Shaping an antibody against a bacterial response regulator

The target is a DNA-binding response regulator from Bacillaceae, possibly a single domain of the full protein. The binding site covers two helical stretches and an adjoining loop, and it mixes charged side chains with exposed hydrophobic ones.

Target sequence: MKVTSLEKEIIELIAHEVPNKEIAKILCYSQRNIEHQISKLFYKFGVQTRVGLIIATISMGLLDLSKIKKVI

The binder is an antibody Fv with this starting sequence: VH: QVQLQQSGPGLVKPSQTLSLTCGISGDSITALYTRNNWLRQSPSRGLEWLGRTRLHSSQSNDYAVSMKSRITINPDTSRNQFSLQLNSVTPEDTAVYYCARIRFRIRPGTIDRDAVWGRGTLVTVSS VL: QSVLTQPPSASGTPGQRVTISCSGSSSDDDDLLFNWYQQVPGKPPKLLIYYNNNRPSGVSDRFSGSKSGTSASLAISGLQSEDEADYYCEAFDLDTGKSVFGGGTKLTVL

Folding the sequences together gives this model.
Amino acid sequence: MKVTSLEKEIIELIAHEVPNKEIAKILCYSQRNIEHQISKLFYKFGVQTRVGLIIATISMGLLDLSKIKKVI
Amino acid sequence: QVQLQQSGPGLVKPSQTLSLTCGISGDSITALYTRNNWLRQSPSRGLEWLGRTRLHSSQSNDYAVSMKSRITINPDTSRNQFSLQLNSVTPEDTAVYYCARIRFRIRPGTIDRDAVWGRGTLVTVSS
Amino acid sequence: QSVLTQPPSASGTPGQRVTISCSGSSSDDDDLLFNWYQQVPGKPPKLLIYYNNNRPSGVSDRFSGSKSGTSASLAISGLQSEDEADYYCEAFDLDTGKSVFGGGTKLTVL
Repeated sequence: MKVTSLEKEIIELIAHEVPNKEIAKILCYSQRNIEHQISKLFYKFGVQTRVGLIIATISMGLLDLSKIKKVI
Repeated sequence: QVQLQQSGPGLVKPSQTLSLTCGISGDSITALYTRNNWLRQSPSRGLEWLGRTRLHSSQSNDYAVSMKSRITINPDTSRNQFSLQLNSVTPEDTAVYYCARIRFRIRPGTIDRDAVWGRGTLVTVSS
Repeated sequence: QSVLTQPPSASGTPGQRVTISCSGSSSDDDDLLFNWYQQVPGKPPKLLIYYNNNRPSGVSDRFSGSKSGTSASLAISGLQSEDEADYYCEAFDLDTGKSVFGGGTKLTVL
């Protein structure tokens, strides 16, 4: 499965536990646009939540846990 | 170290298209968490944000409302550069034009923002 | 869209603290994020403060920013002669994804 650079940015920021409002600030998008993009990612990956999205992207090798802050 | 190299003609006739290019050295135009902007500055209008482009995005570029009908900003990944085209210029478009690249660095527990500006290009619109 | 108002000039003596104001015309203050830039004559602007109160790496802690409602303020403590420059605020509107700049403030160090 291929992801756009925007989708990759969003997935990575979600994995760093960045809230949607802060994602919007970093990416220079409106918060509503970011929420829309995240909803499209949920549909694309067949998931319901941010946690589900991160699990799916790790499983597919799209996200490298070693580059993310420690998860306890 | 990231640097921006601006190029383009300094004189454009009224009703023609102003065309500028911004080359990026020391970083890839495709780097994540970057946004590429064009701005301009004149004595009468001060500093104005013109627009922003994103690579590999399904989103439209963001343009200032006042410029939307005349402006196009295009990335060129093969040349590691991005361009500005402003159609139907008038003498009121005379300004110093800047490109600027904003980058966020995402590290565990830390998010940092950096900005790099080109040196500016004076564009005069005159017969 | 929003109009940002800055005083056209400000001044201080070395060692003083000075502030520069930036006022927006919008009533929705939660969606505005303010950035501050320093511009020395003949050079492009340099980012000092982003998103209200954050300093990029390499910017002196003598510079600080704050936001109150639709207004922002840049403070410069321990004023130095090299702080003489033009200062611009920018408001990034999180609702629209667009930016607007203030008219700039010329700071003179006496």

Residues are numbered sequentially along each chain, without an antibody numbering scheme. All structures and binding effects here are computed predictions, and none is a laboratory measurement.

At the start, CDR-H1 lies against the target helix carrying Glu9, Glu12 and Leu13, CDR-H3 covers target His16 and Ile26, and CDR-H2 and the light chain gather around target Lys25 to Tyr29. Each candidate is made from and compared with the parent sequence, the best design so far. A swap is carried forward only when its candidate is predicted to bind better.

Light-chain T96L, in CDR-L3, is predicted to bind about as well as the parent sequence. Threonine only grazes target Ser30, and leucine finds no lasting partner, so the added hydrophobic surface seems to go unused.

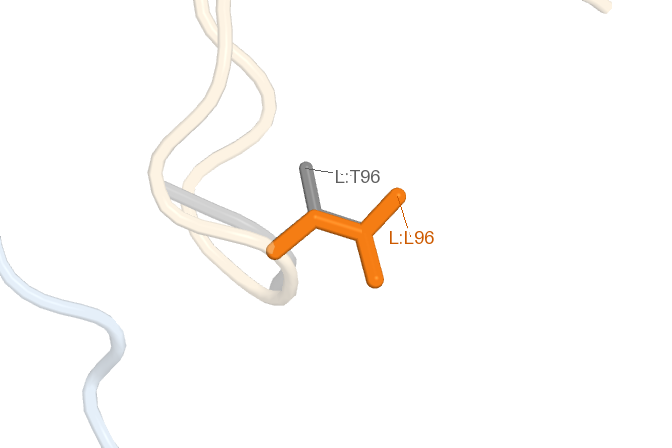
Light-chain T96L is shown with the old side chain gray and the new one orange; target residues, blue in these close-ups, are too distant to appear here. Throughout, dashed lines are the polar contacts of just the one model drawn; the discussion ignores those that don't recur across predictions.

With heavy-chain Y33F, in CDR-H1, the candidate is predicted to bind better and becomes the parent sequence. Tyrosine rests against target Glu9 and Leu13 and hydrogen-bonds to Glu12. Phenylalanine gives up that bond, keeps the packing and a backbone hydrogen bond to Glu9, and also packs against target Glu12 and Leu27. A fully nonpolar ring probably suits this leucine-lined patch, since a hydroxyl must shed water to enter an interface and its hydrogen bond may not repay the cost.

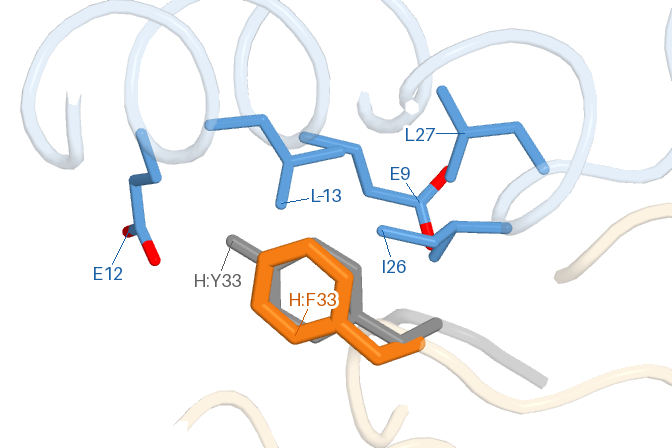
Heavy-chain Y33F is shown with target Glu9, Glu12, Leu13 and Leu27.

Heavy-chain F33E, at the same position, is predicted to bind far worse. No reliable bound arrangement emerges, so the new contacts cannot be described. A likely cause is that the swap removes the ring from the target leucines while bringing negative charge close to target Glu9 and Glu12.

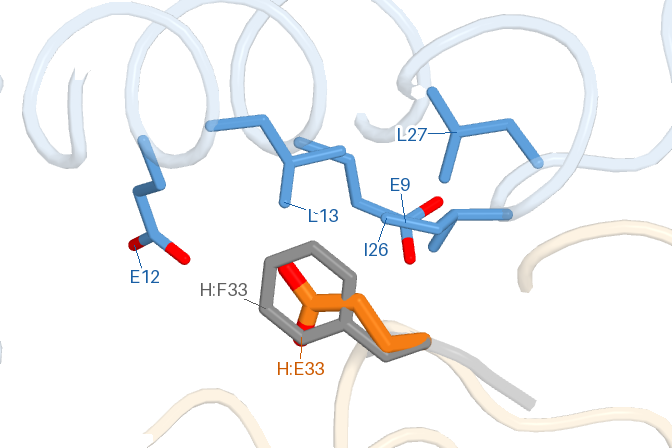
Heavy-chain F33E is shown with target Glu9, Glu12, Leu13 and Leu27.

Next door, heavy-chain T34D gives a candidate predicted to bind far worse. Threonine makes only slight contact with target Glu9, and with aspartate the complex cannot be modelled with confidence. Losing so small a contact hardly explains the drop. Repulsion from target Glu9 is plausible, as is a disturbed CDR-H1 conformation.

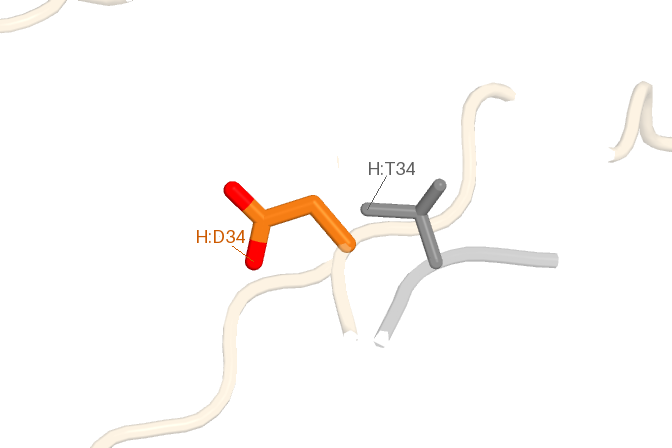
Heavy-chain T34D is shown with no target residue near enough to draw.

Predicted binding is essentially unchanged by heavy-chain L55I in CDR-H2. Both isomers lie against target Ser5, which appears indifferent to where the side chain branches.

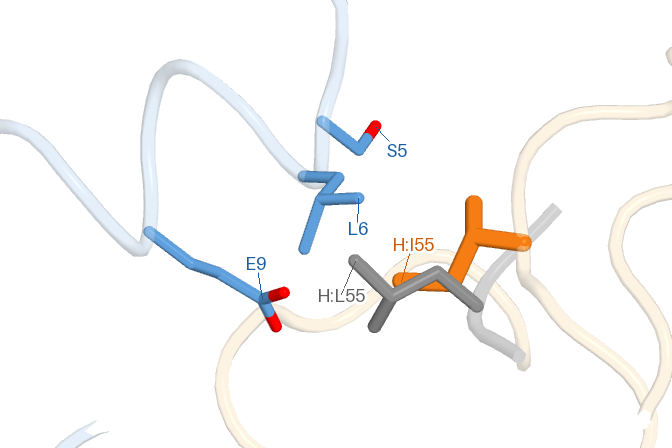
Heavy-chain L55I appears beside target Ser5, Leu6 and Glu9.

The candidate carrying heavy-chain R54W, also in CDR-H2, is predicted to bind worse. Arginine packs against target Tyr29 and hydrogen-bonds both to it and to the backbone of Cys28. Tryptophan preserves only the packing. Elsewhere, light-chain Phe92 reaches target Tyr29, while heavy-chain Leu55 leaves target Ser5. The inference is that a rigid ring cannot replace the hydrogen bonds that a long, flexible arginine delivers to this loop.

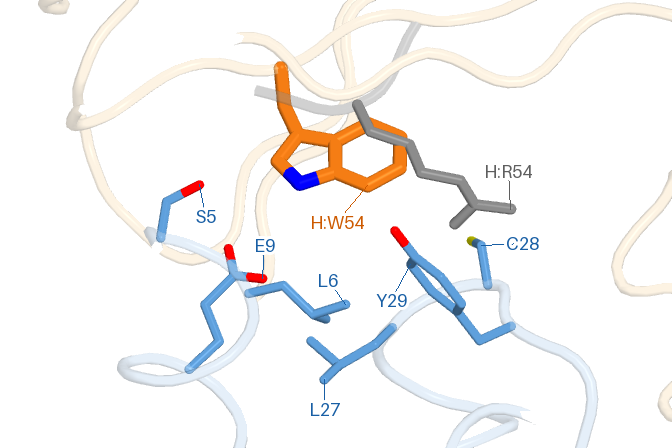
Heavy-chain R54W appears with target Ser5, Leu27, Cys28 and Tyr29.

In CDR-L3, light-chain F92K is predicted to bind worse. Phenylalanine sits against target Cys28, whereas lysine scarcely reaches it. The binder also shifts, so that heavy-chain Leu32 loses target Lys8 and light-chain Leu94 loses target Lys21 and Ala24. Cysteine is fairly nonpolar, and giving it a charged neighbour may unsettle the fit well beyond the swapped position.

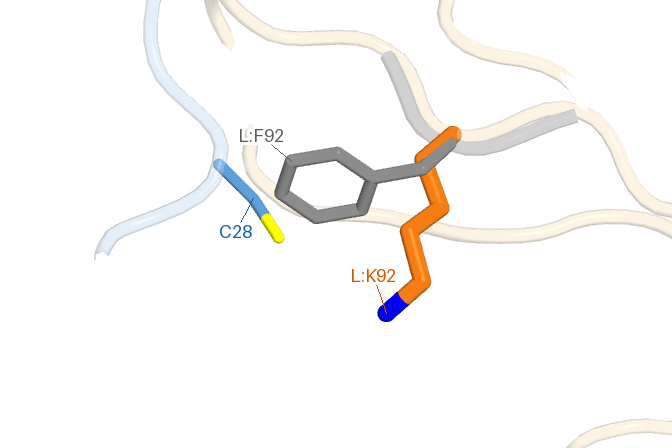
Light-chain F92K is shown near target Cys28, with the old binder overlaid on the new pose.

Heavy-chain H56E, in CDR-H2, is predicted to bind better, and the swap joins Y33F in the parent sequence. Histidine merely brushes target Ser5. Glutamate packs against target Thr4 and hydrogen-bonds to the backbone of Ser5 and Leu6. These residues begin a helix, where backbone NH groups lack partners within the helix and the dipole favors negative charge. The carboxylate therefore probably acts as a helix cap.

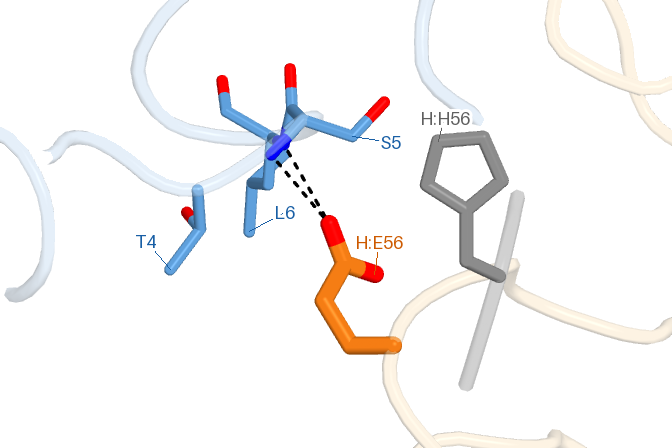
Heavy-chain H56E is shown near target Thr4, Ser5 and Leu6, with the old binder overlaid on the new pose.

Light-chain G97R, in CDR-L3, leaves predicted binding about where it was, so the parent sequence keeps glycine. A marginal contact with target Cys28 becomes packing against Cys28 and Tyr29, and light-chain Leu94 picks up the same residues. However, heavy-chain Arg35 and Arg52 lose their packing against target Cys28, and heavy-chain Arg54 loses its hydrogen bond to that residue's backbone. The gains and losses may simply cancel.

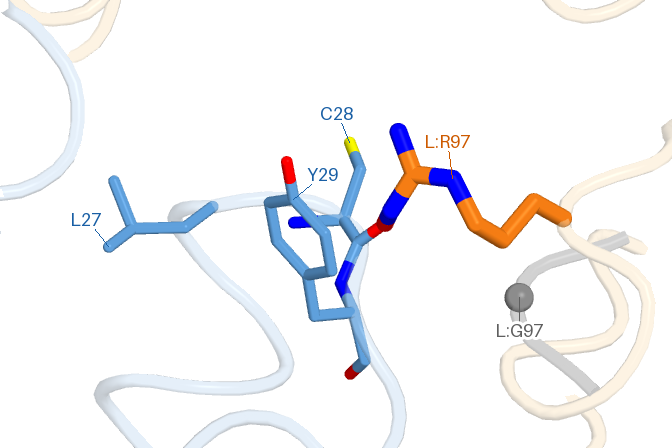
Light-chain G97R appears with target Leu27, Cys28 and Tyr29.

With heavy-chain P108G, in CDR-H3, the candidate is predicted to bind much like the parent sequence. Proline skims target His16 and Lys69, and glycine holds no persistent contact. Neither those light contacts nor the stiffness of proline seems essential.

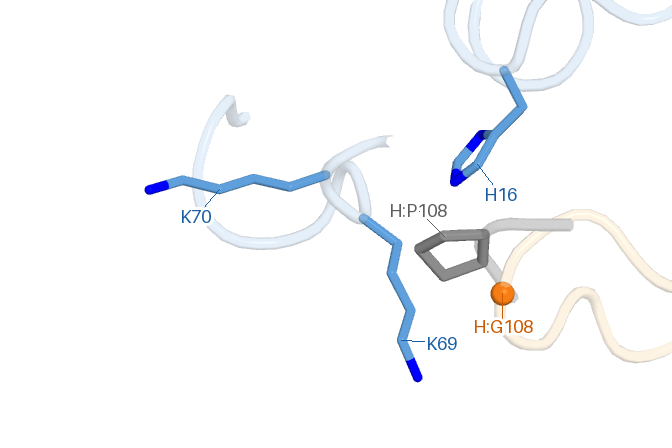
Heavy-chain P108G is shown with target His16, Lys69 and Lys70.

The adjacent swap, heavy-chain R107S, makes no clear difference to predicted binding. Neither side chain engages the target consistently. Elsewhere, heavy-chain Glu56 gains packing against target Leu6 but loses its bond to the Ser5 backbone. Hydrogen bonds from heavy-chain Arg54 to target Tyr29 and from light-chain Leu94 to target Gln31 also disappear. The contacts do not explain why these losses are tolerated.

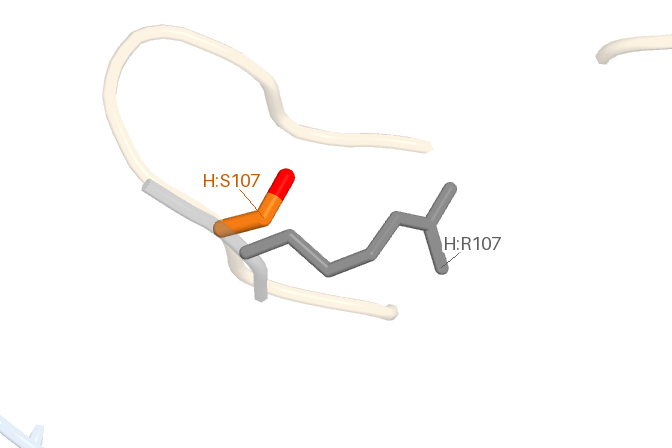
Heavy-chain R107S is shown with no target residue near enough to draw.

Heavy-chain F104I, also in CDR-H3, is predicted to bind about equally well. Both residues pack against target Ile26, suggesting that an aliphatic side chain serves here as well as a ring. Meanwhile, heavy-chain Glu56 trades a hydrogen bond to the target Leu6 backbone for one to Ser5.

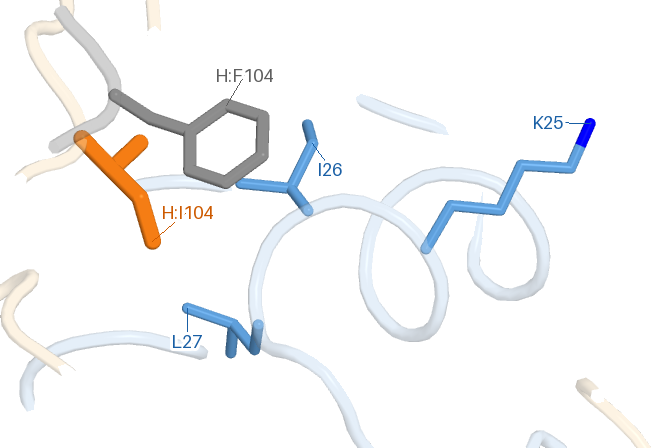
Heavy-chain F104I appears beside target Lys25, Ile26 and Leu27.

The candidate with light-chain F92L/G97R, both in CDR-L3, is predicted to bind better and becomes the parent sequence. Leucine retains the nonpolar contact with target Cys28, and arginine again covers Cys28 and Tyr29. Light-chain Leu94 gains packing against target Cys28 and a backbone-to-backbone hydrogen bond with Ser30, while heavy-chain Glu56 settles against target Ser5. Heavy-chain Arg35 and Arg52 lose target Cys28, and Arg35 also loses target Leu27.

Because G97R alone makes no clear difference to the same parent sequence, the smaller leucine may let the loop seat more favorably around the arginine. F92L is never tested alone, however, so it could either help independently or need its partner.

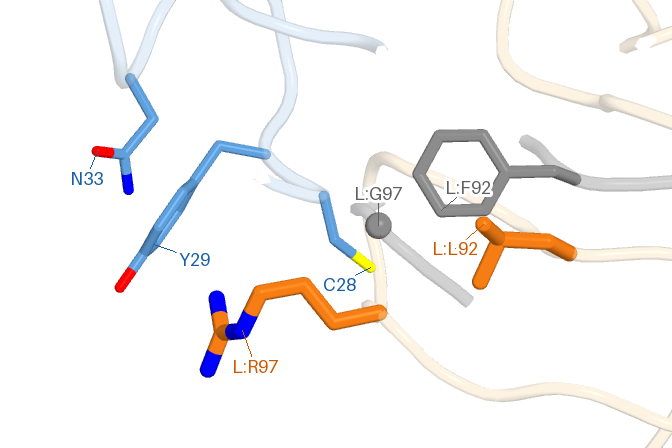
Light-chain F92L/G97R is shown with target Cys28, Tyr29 and Asn33.

Predicted binding holds steady with heavy-chain I106V in CDR-H3. Valine is one carbon smaller but still reaches target Leu13 and His16, so the extra bulk appears dispensable.

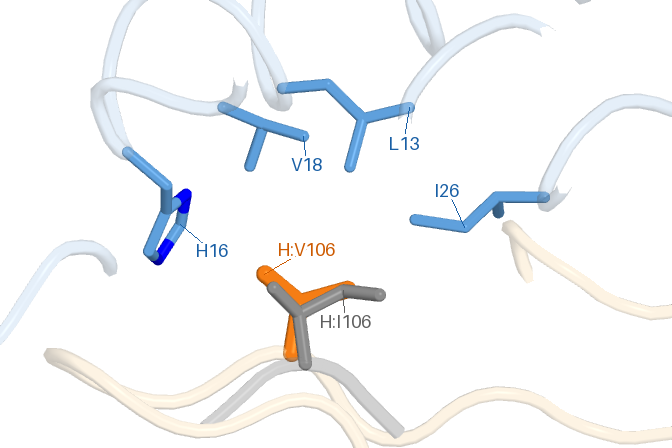
Heavy-chain I106V appears with target Leu13, His16, Val18 and Ile26.

Heavy-chain R105S, in the same loop, is predicted to bind about the same as the parent sequence. Neither residue has a stable partner on the target, which probably explains why removing the charge matters little.

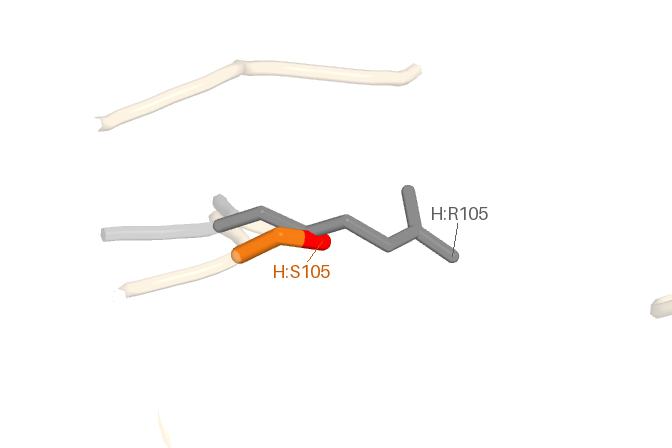
Heavy-chain R105S is shown with no target residue near enough to draw.

The best design overall combines heavy-chain Y33F/H56E with light-chain F92L/G97R. It is predicted to bind far better than the starting antibody, although confidence in its modelled interface is only moderate.

Final sequence: VH: QVQLQQSGPGLVKPSQTLSLTCGISGDSITALFTRNNWLRQSPSRGLEWLGRTRLESSQSNDYAVSMKSRITINPDTSRNQFSLQLNSVTPEDTAVYYCARIRFRIRPGTIDRDAVWGRGTLVTVSS VL: QSVLTQPPSASGTPGQRVTISCSGSSSDDDDLLFNWYQQVPGKPPKLLIYYNNNRPSGVSDRFSGSKSGTSASLAISGLQSEDEADYYCEALDLDTRKSVFGGGTKLTVL

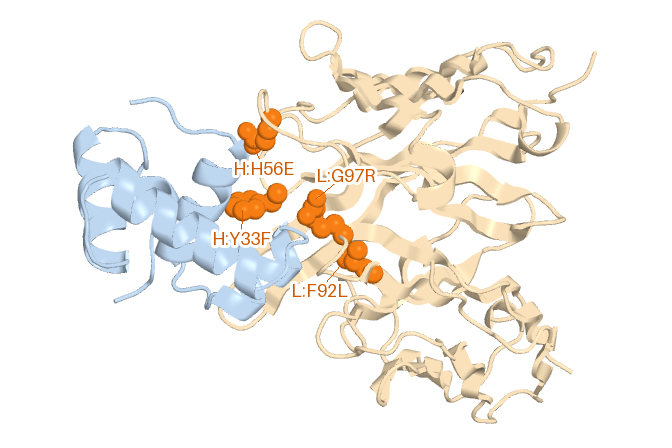
The whole final complex is shown with the target pale blue, the binder pale orange and the side chains that differ from the start as orange spheres.

Against this target, the predictions favor nonpolar packing flanked by well-placed polar groups. On the heavy chain, they favor a nonpolar ring at position 33 against target Glu9, Glu12 and Leu13, an arginine at 54 to bond to the backbone around target Cys28, and a glutamate at 56 to cap the helix at target Ser5 and Leu6. On the light chain, they favor leucine at 92 together with arginine at 97, over target Cys28 and Tyr29. The final model also has salt bridges from heavy-chain Arg35 to target Glu9 and from light-chain Asp95 to target Arg32, with light-chain Tyr51 and Leu94 against target Lys25, although no swap tests these positions.

Heavy-chain positions 104 and 106 accept the alternative hydrophobic residues tried, while heavy-chain 105, 107 and 108 and light-chain 96 appear to contribute little. The predictions argue against acidic residues at heavy-chain 33 or 34 near the target's glutamates, lysine at light-chain 92, and trading the hydrogen bonds of heavy-chain Arg54 for aromatic bulk. Placement matters as much as charge: glutamate is favored at the start of the target helix and strongly disfavored along its acidic face.